The target was the CRISPR-associated endoribonuclease Cas2 from Peptoniphilus. Its binding site comprised a set of β-strands and neighbouring loops, with a mixture of hydrophobic, polar and charged side chains.

Target sequence: MQKDFLIKAKEDIFYEEKHLILIIYDIVDNKRRNKFFKLLSGYMISVQKSCFESHLTESEFEKLAYRIPFYIDKEEDNVRCYKLSAHGKVYNFGSEKNDAIEDIVIF

The binder was a 116-residue nanobody (VHH) with the starting sequence: QVQLQESGGGLVQAGGSLRLSCVASGRTSGEYLTVWFRQAPGKERKFVAAILGSRLFYAESVKGRFTISRDNAKNTVHLQMNSLKPEDTAVYYCHSAHLSTLYSYWGKGTQVTVSS

Predicted starting complex, target first:
Amino acid sequence: MQKDFLIKAKEDIFYEEKHLILIIYDIVDNKRRNKFFKLLSGYMISVQKSCFESHLTESEFEKLAYRIPFYIDKEEDNVRCYKLSAHGKVYNFGSEKNDAIEDIVIF
Amino acid sequence: QVQLQESGGGLVQAGGSLRLSCVASGRTSGEYLTVWFRQAPGKERKFVAAILGSRLFYAESVKGRFTISRDNAKNTVHLQMNSLKPEDTAVYYCHSAHLSTLYSYWGKGTQVTVSS
């Protein structure tokens, strides 16, 4: 009983679902690109040029995703977010550069 | 111009193994992210595994059973699937994206069916 209760409490703490998030981007203007890099650096780790990685909760990712459109030019920039855990979703911001596939969102 | 062709699917009994291949043609120079997704009938598409350079990523449900690898000489990404379970039954899709241009591509999928 007590051991089961502790295990359940520990599981509740660890059951806040985190998603592996990869973000790749092509931002044309240097000033916008530097600001965007700083935005992502507050949530994620740069793993190579124009590519960031982190494990984020759904809430953290939603906050970041809400901010992204304010940092890009929709006509010439592109940001793609891969949410790589349970659902395997791909999020695109800016101009389209994809084959047509379900679950792709263009902002 | 980039085209992706998956192969290696089929019918296999639970506990068995399959090796999927995703062959790319028409690639330009530079680095690509390659992701395997899968989709069972009536369900949402799910992440399986990804490879970016030397970095490997796995869904928790396949970690320890599946291995993603790349053969750069053949422009091929492989998914070695061991200890298959009926829950692994799905169409497996290869997705690839150029890191600099962000152009991305999807294969047509290959069916994997795991019988009990």
């Amino acid at each position: 009983m007590q051991k089961d209760f502790l295990i359940k409490a520990k599981e509740d703490i660890f059951y806040e679902e985190k998603h592996l998030i990869l973000i790749i981007y092509d931002i044309v203007d240097n000033k916008r690109r530097n600001k965007f890099f700083k935005l992502l650096s507050g949530y994620m780790i740069s793993v190579q040029k124009s590519c960031f990685e982190s494990h984020l909760t759904e809430s953290e990712f939603e906050k970041l995703a809400y901010r992204i459109p304010f940092y890009i030019d929709k006509e010439e920039d592109n940001v793609r977010c891969y949410k790589l855990s349970a659902h395997g979703k791909v999020y695109n911001f800016g101009s389209e550069k994809n084959d047509a596939i379900e679950d792709i969102v263009i902002f | 111009q980039v085209q992706l062709q998956e192969s290696g699917g089929g019918l296999v009994q639970a506990g068995g193994s399959l090796r999927l291949s995703c062959v790319a043609s028409g690639r330009t120079s530079g680095e690509y992210l390659t992701v395997w997704f899968r989709q069972a009938p009536g369900k949402e598409r799910k992440f399986v595994a990804a490879i970016l350079g030397s970095r490997l990523f796995y869904a928790e449900s396949v970690k320890g059973r599946f291995t993603i690898s790349r053969d750069n000489a053949k422009n091929t990404v492989h998914l070695q699937m061991n200890s298959l379970k009926p829950e692994d039954t799905a169409v497996y899709y290869c997705h690839s994206a150029h890191l600099s241009t962000l152009y991305s591509y999807w294969g047509k999928g290959t069916q994997v069916t795991v019988s009990s």

All structures and binding outcomes described here came from computation, and none was measured. Residues are numbered sequentially along each chain, not by an antibody scheme. Each variant carried one replacement in the binder and was compared with the parent sequence, meaning the best design up to that point.

The T101D variant, altered in CDR3, was predicted to bind far worse than the starting design. Binder Thr101 had made a hydrogen bond through its backbone to target Lys97. Although aspartate might seem a natural partner for lysine, the variant could not be placed reliably on the target, and the old backbone contact did not explain why.

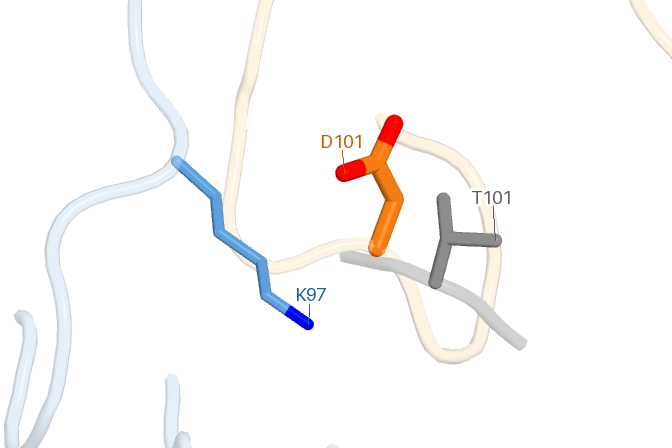
T101D beside target Lys97, overlaid on the parent pose, with the old side chain in gray, the new one in orange and the target in blue. Only one of the repeated predictions is pictured each time, with dashes for its possible hydrogen bonds; only those that persist from model to model count as bonds in the text.

With S104K, also in CDR3, predicted binding was much weaker. Binder Ser104 had formed backbone-to-backbone hydrogen bonds with target Lys97 and Asp99, plus a hydrogen bond to Asn98. The variant gave no dependable complex, possibly because a long, positive side chain fitted poorly where the backbones ran so close together.

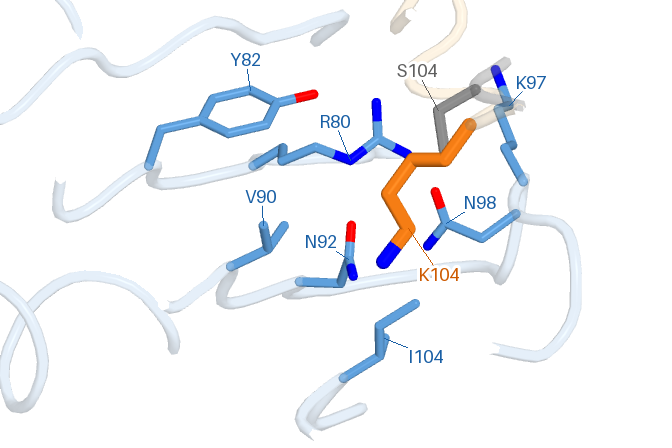
S104K overlaid on the parent pose, among target residues including Arg80, Tyr82, Lys97 and Asn98.

The CDR3 replacement A97G ranked far lower. Binder Ala97 had only grazed target Ile24, Arg80 and Tyr82, yet removing its methyl group left the binding mode uncertain. Such light contacts hardly accounted for the loss, and the added flexibility of glycine may have contributed.

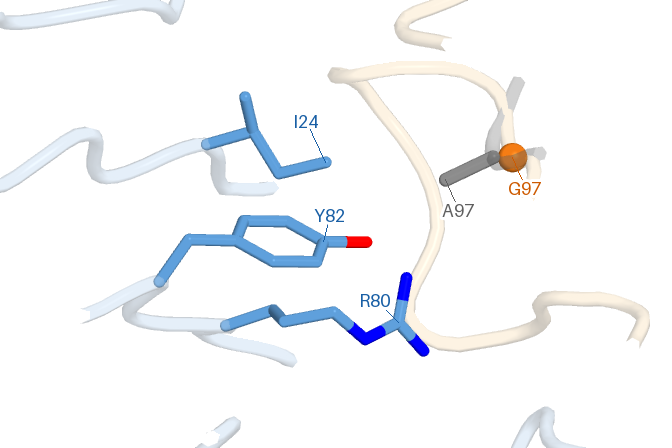
A97G superimposed on the parent pose, with target Ile24, Arg80 and Tyr82.

In CDR2, L52V left predicted binding essentially unchanged. Valine kept the leucine's packing against target Gln48 and also reached Cys51. Elsewhere, packing gains by binder Glu31, Phe47 and Leu99 came with lost hydrogen bonds from binder Glu31, Thr101 and Ser104. These shifts may have cancelled out, and Leu52 was retained.

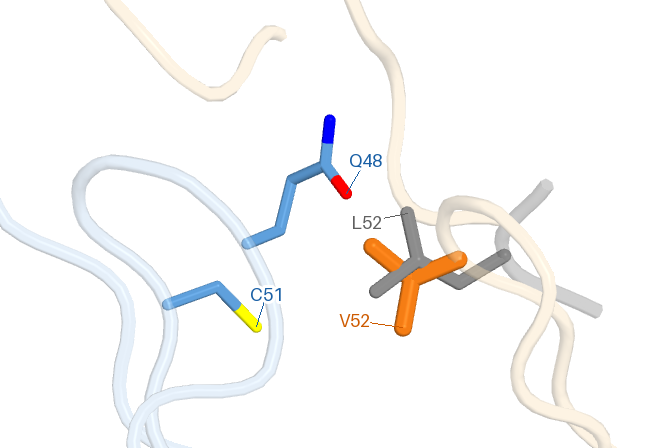
L52V with target Gln48 and Cys51.

The E31Y variant, altered in CDR1, was expected to be a much weaker binder. Binder Glu31 had been hydrogen-bonded to target Gln48, whereas tyrosine yielded no trustworthy arrangement of the chains. A bulky ring may have been a poor substitute for a flexible acidic side chain at this polar contact.

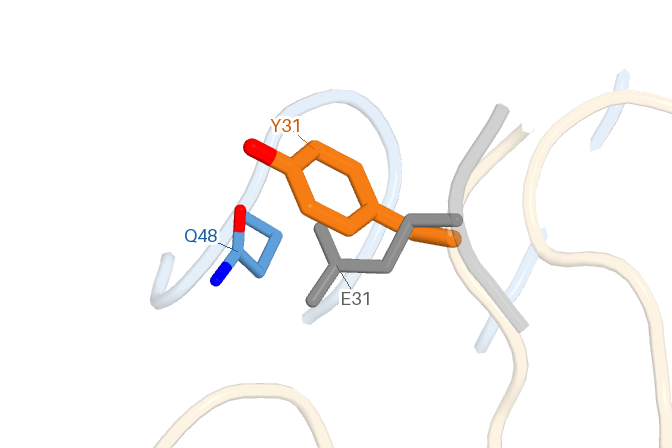
E31Y beside target Gln48.

With T101E, the modelled interface deteriorated sharply. The fate of the backbone hydrogen bond from binder Thr101 to target Lys97 was unclear, since the variant's placement was unreliable. Glutamate thus fared like aspartate, and a longer reach did not rescue an acidic residue here.

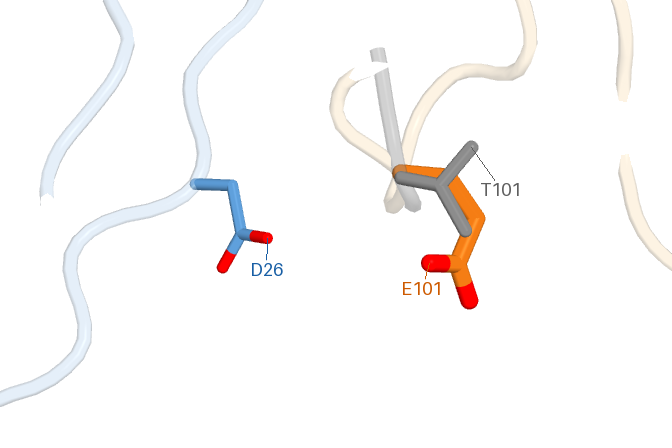
T101E near target Asp26.

The CDR3 variant L102R was predicted to bind worse. Binder Leu102 had nestled against target Ile24, Tyr25, Asp26, Asn78, Val79 and Arg80, with a backbone hydrogen bond to Arg80. Arginine kept that bond and added others to target Asp26, Glu76 and Ser95, but gave up most of the packing and brought its positive charge close to target Lys97. Binder Thr101, Ser104 and Trp106 also lost backbone hydrogen bonds. The new polar contacts apparently did not compensate.

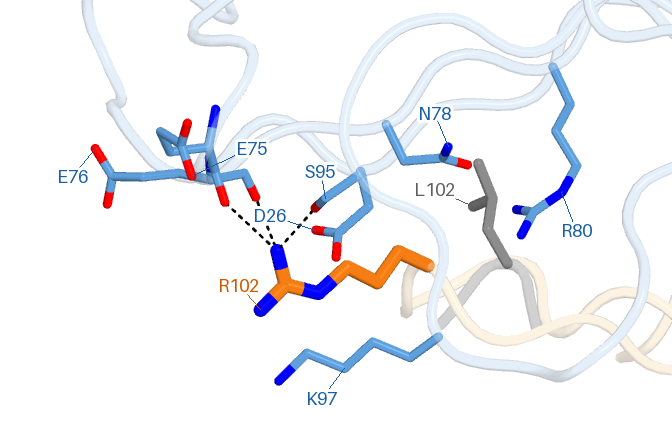
L102R among target residues including Asp26, Glu76, Arg80, Ser95 and Lys97.

H95A ranked far lower than the parent sequence, which was still the starting design. Binder His95, at the base of CDR3, had both packed against and hydrogen-bonded to target Tyr82. Alanine removed its ring and left the pose uncertain, suggesting that this pairing helped anchor the loop.

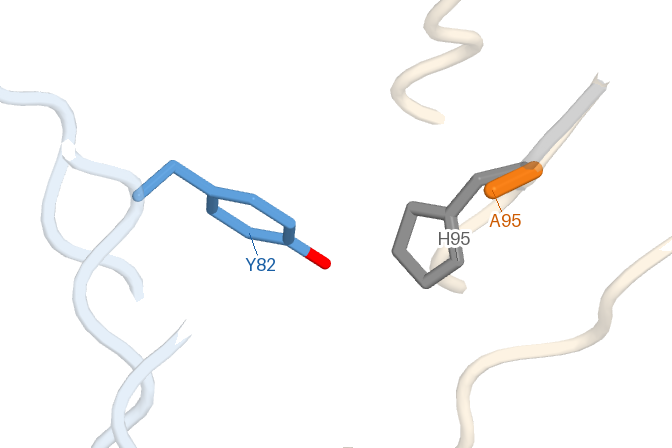
H95A overlaid on the parent pose, beside target Tyr82.

The CDR3 variant L102M was predicted to bind better and became the parent sequence. Methionine touched the same target residues as leucine and preserved the backbone hydrogen bond to target Arg80. The contacts therefore did not explain the gain, although an unbranched hydrophobic chain may have followed the surface more closely.

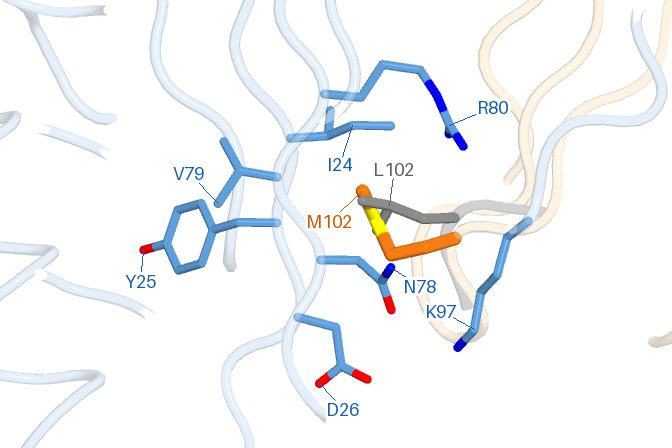
L102M among target residues including Ile24, Tyr25, Asp26 and Arg80.

With F57Y in CDR2, the modelled interface improved, and the replacement was carried forward alongside Met102. Tyrosine preserved the phenylalanine's packing against target Leu20, Leu22 and Glu53 while adding a hydrogen bond to Glu53. A ring bearing a hydroxyl probably suited this patch, where hydrophobic side chains lay next to a carboxylate.

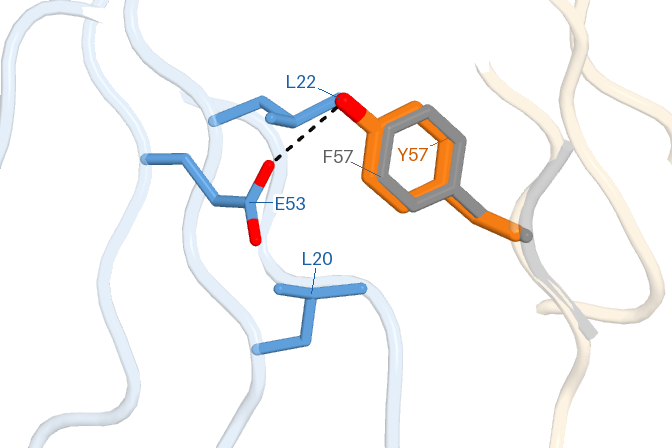
F57Y with target Leu20, Leu22 and Glu53.

H95Y ranked far lower than the new parent sequence. Tyrosine could in principle have supplied both the packing and the hydrogen bond that binder His95 offered target Tyr82, but no credible complex emerged. With alanine also disfavoured, the size and bonding geometry of histidine seemed to matter.

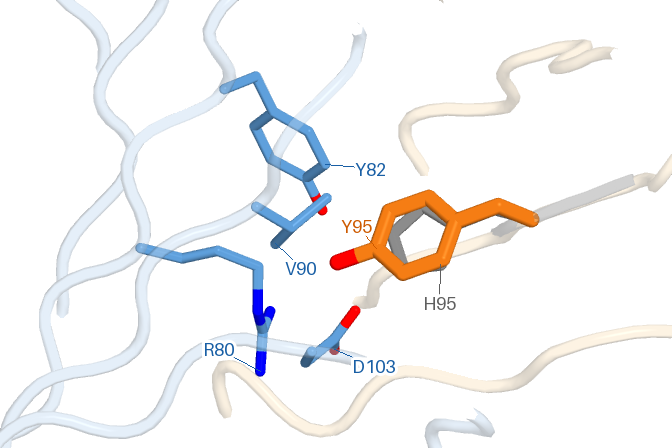
H95Y overlaid on the parent pose, with target Arg80, Tyr82, Val90 and Asp103.

For T101Y, predicted binding was much weaker. Where threonine had made its backbone bond to target Lys97, tyrosine gave no well-defined pose. Negative charge alone thus could not explain the losses at this position, and the small, branched threonine may have supported the shape of CDR3.

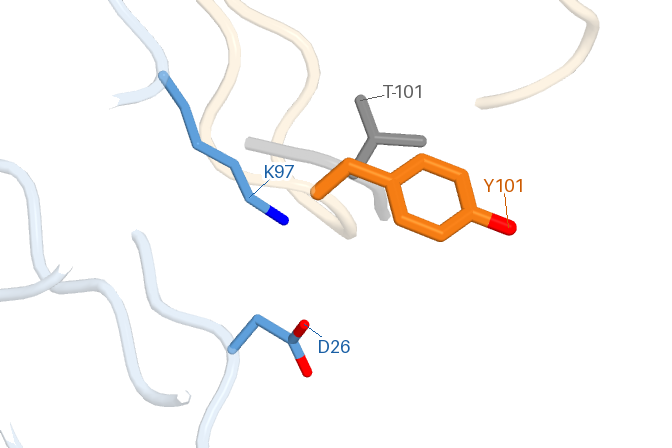
T101Y overlaid on the parent pose, with target Asp26 and Lys97.

The Y57L variant was expected to be a far weaker binder. Leucine lacked both the ring that had rested on target Leu20 and Leu22 and the hydroxyl bonded to target Glu53, and the variant's placement was uncertain. Since phenylalanine had supported a complex without that hydroxyl, loss of the ring was the likelier cause.

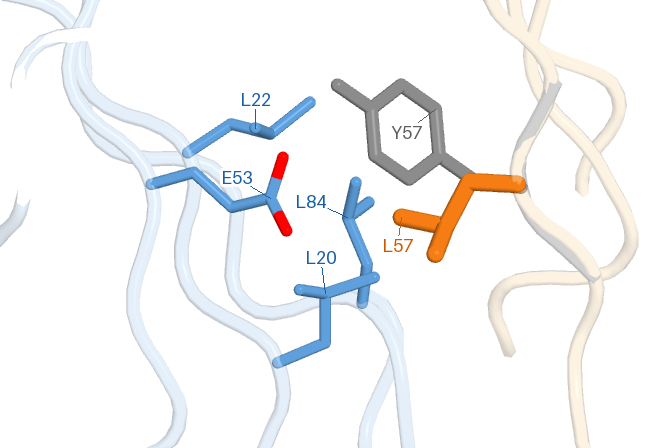
Y57L overlaid on the parent pose, with target Leu20, Leu22, Glu53 and Leu84.

In CDR1, L33F ranked about level with the parent sequence and was not kept. Both side chains lay against target Leu22 and Tyr82. Binder Leu52 gained contact with target Cys51, while binder Val35, Met102 and Tyr105 lost some packing, so the extra bulk seemed tolerated without benefit.

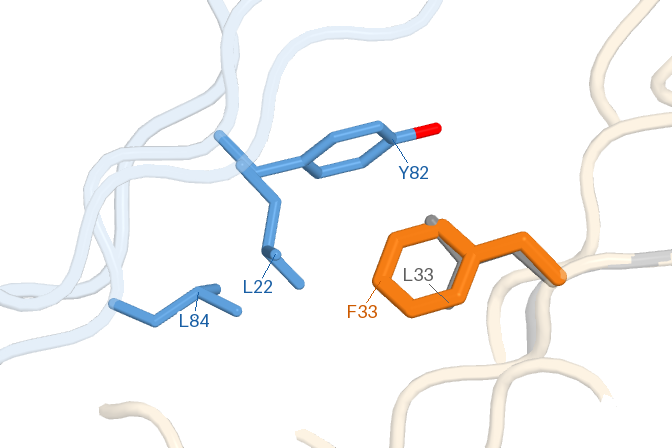
L33F with target Leu22, Tyr82 and Leu84.

V35K, also in CDR1, was predicted to bind far worse. Binder Val35 had packed against target Tyr82, whereas lysine hydrogen-bonded to the backbone of target Ser41 and Met44, with the nanobody sitting differently on the target. The original interface probably could not accommodate a long, charged side chain there.

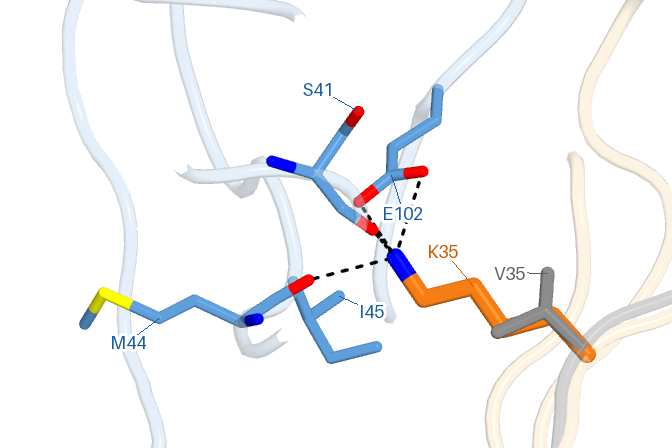
V35K with the parent binder laid onto the variant's pose, near target Ser41, Met44, Ile45 and Glu102.

With Y57W, predicted binding was about the same, and Tyr57 was retained. Tryptophan reproduced the packing against target Leu20, Leu22 and Glu53 and the hydrogen bond to Glu53, with minor shifts elsewhere. This supported a preference for an aromatic hydrogen-bond donor.

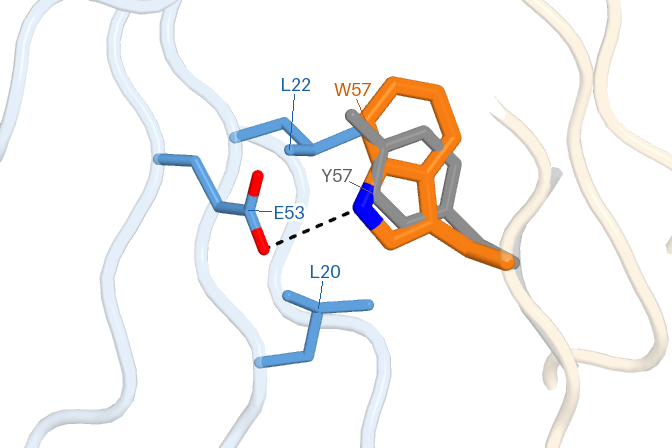
Y57W with target Leu20, Leu22 and Glu53.

M102Y made the modelled interface deteriorate markedly. Tyrosine kept the methionine's contacts and added hydrogen bonds to target Asn92 and the Val79 backbone. Despite some further gains, binder Thr101 and Ser104 lost their backbone bonds to target Lys97, and binder Val35 left target Tyr82. Fitting the rigid ring may have disturbed the neighbouring backbone pairing.

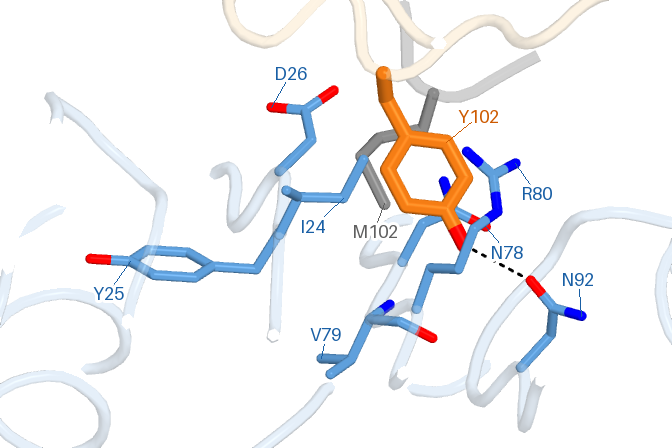
M102Y among target residues including Ile24, Val79, Arg80 and Asn92.

With A97L, predicted binding was stronger, and the variant became the parent sequence. Leucine packed against target Ile24, Arg80 and Tyr82, which alanine had scarcely reached. Binder Leu33 gained contact with target Ile24 and binder Ser104 bonded to target Arg80, although binder Tyr57 and Met102 lost some packing. Together with the glycine result, this suggested that alanine had left a hydrophobic space underfilled.

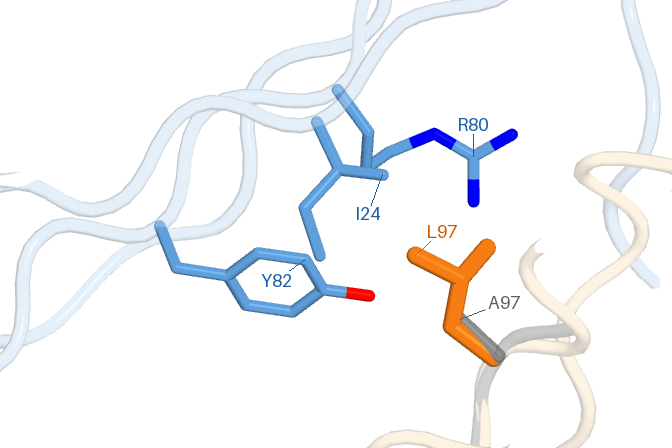
A97L with target Ile24, Arg80 and Tyr82.

The CDR3 variant S100R ranked roughly on a par with the parent sequence and was not adopted. Arginine, like serine, only brushed target Asp26, and it formed no salt bridge despite carrying the opposite charge.

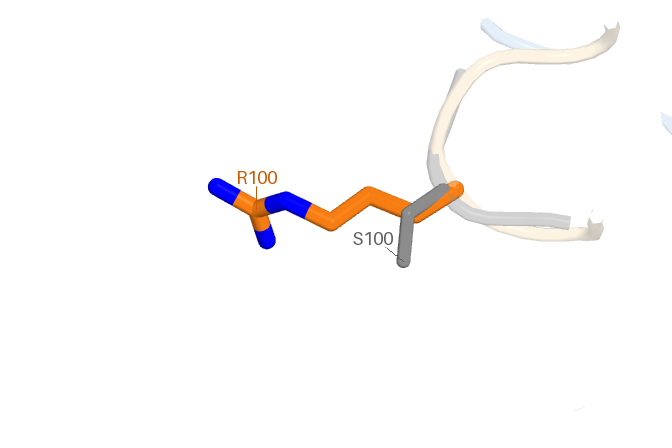
S100R, with no target residue near enough to be drawn.

The best design combined F57Y, A97L and L102M. It had a confidently modelled interface and was predicted to bind far better than the starting design.

Final sequence: QVQLQESGGGLVQAGGSLRLSCVASGRTSGEYLTVWFRQAPGKERKFVAAILGSRLYYAESVKGRFTISRDNAKNTVHLQMNSLKPEDTAVYYCHSLHLSTMYSYWGKGTQVTVSS

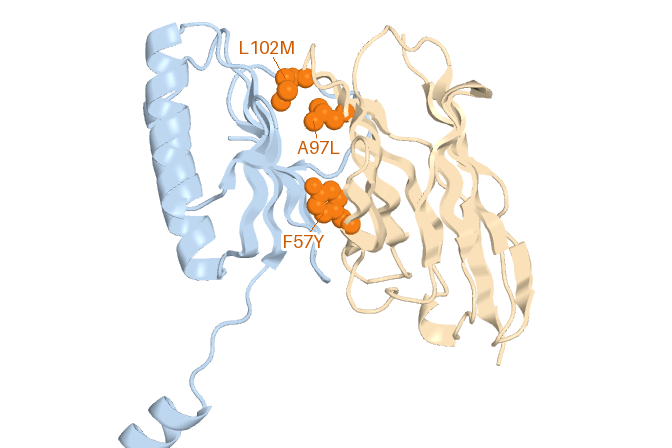
The final complex, with the target in pale blue, the binder in pale orange and the F57Y, A97L and L102M side chains as orange spheres.

Overall, the predictions favoured hydrophobic packing against the target strands around Ile24, Arg80 and Tyr82, supplied by leucine at binder position 97 and methionine at 102 and supported by binder Leu33 and Val35. Binder position 57 was best served by an aromatic side chain able to donate a hydrogen bond to target Glu53. The predictions also favoured keeping binder His95 against target Tyr82, binder Glu31 beside target Gln48, and the small binder residues Thr101 and Ser104 along the target loop from Lys97 to Asp99. They disfavoured the charged replacements tried at binder positions 35, 101, 102 and 104, tyrosine at 31, 95, 101 and 102, and the smaller side chains tried at 57, 95 and 97. Extra hydrogen bonds did not help predicted binding when they came with disrupted CDR3 backbone pairing.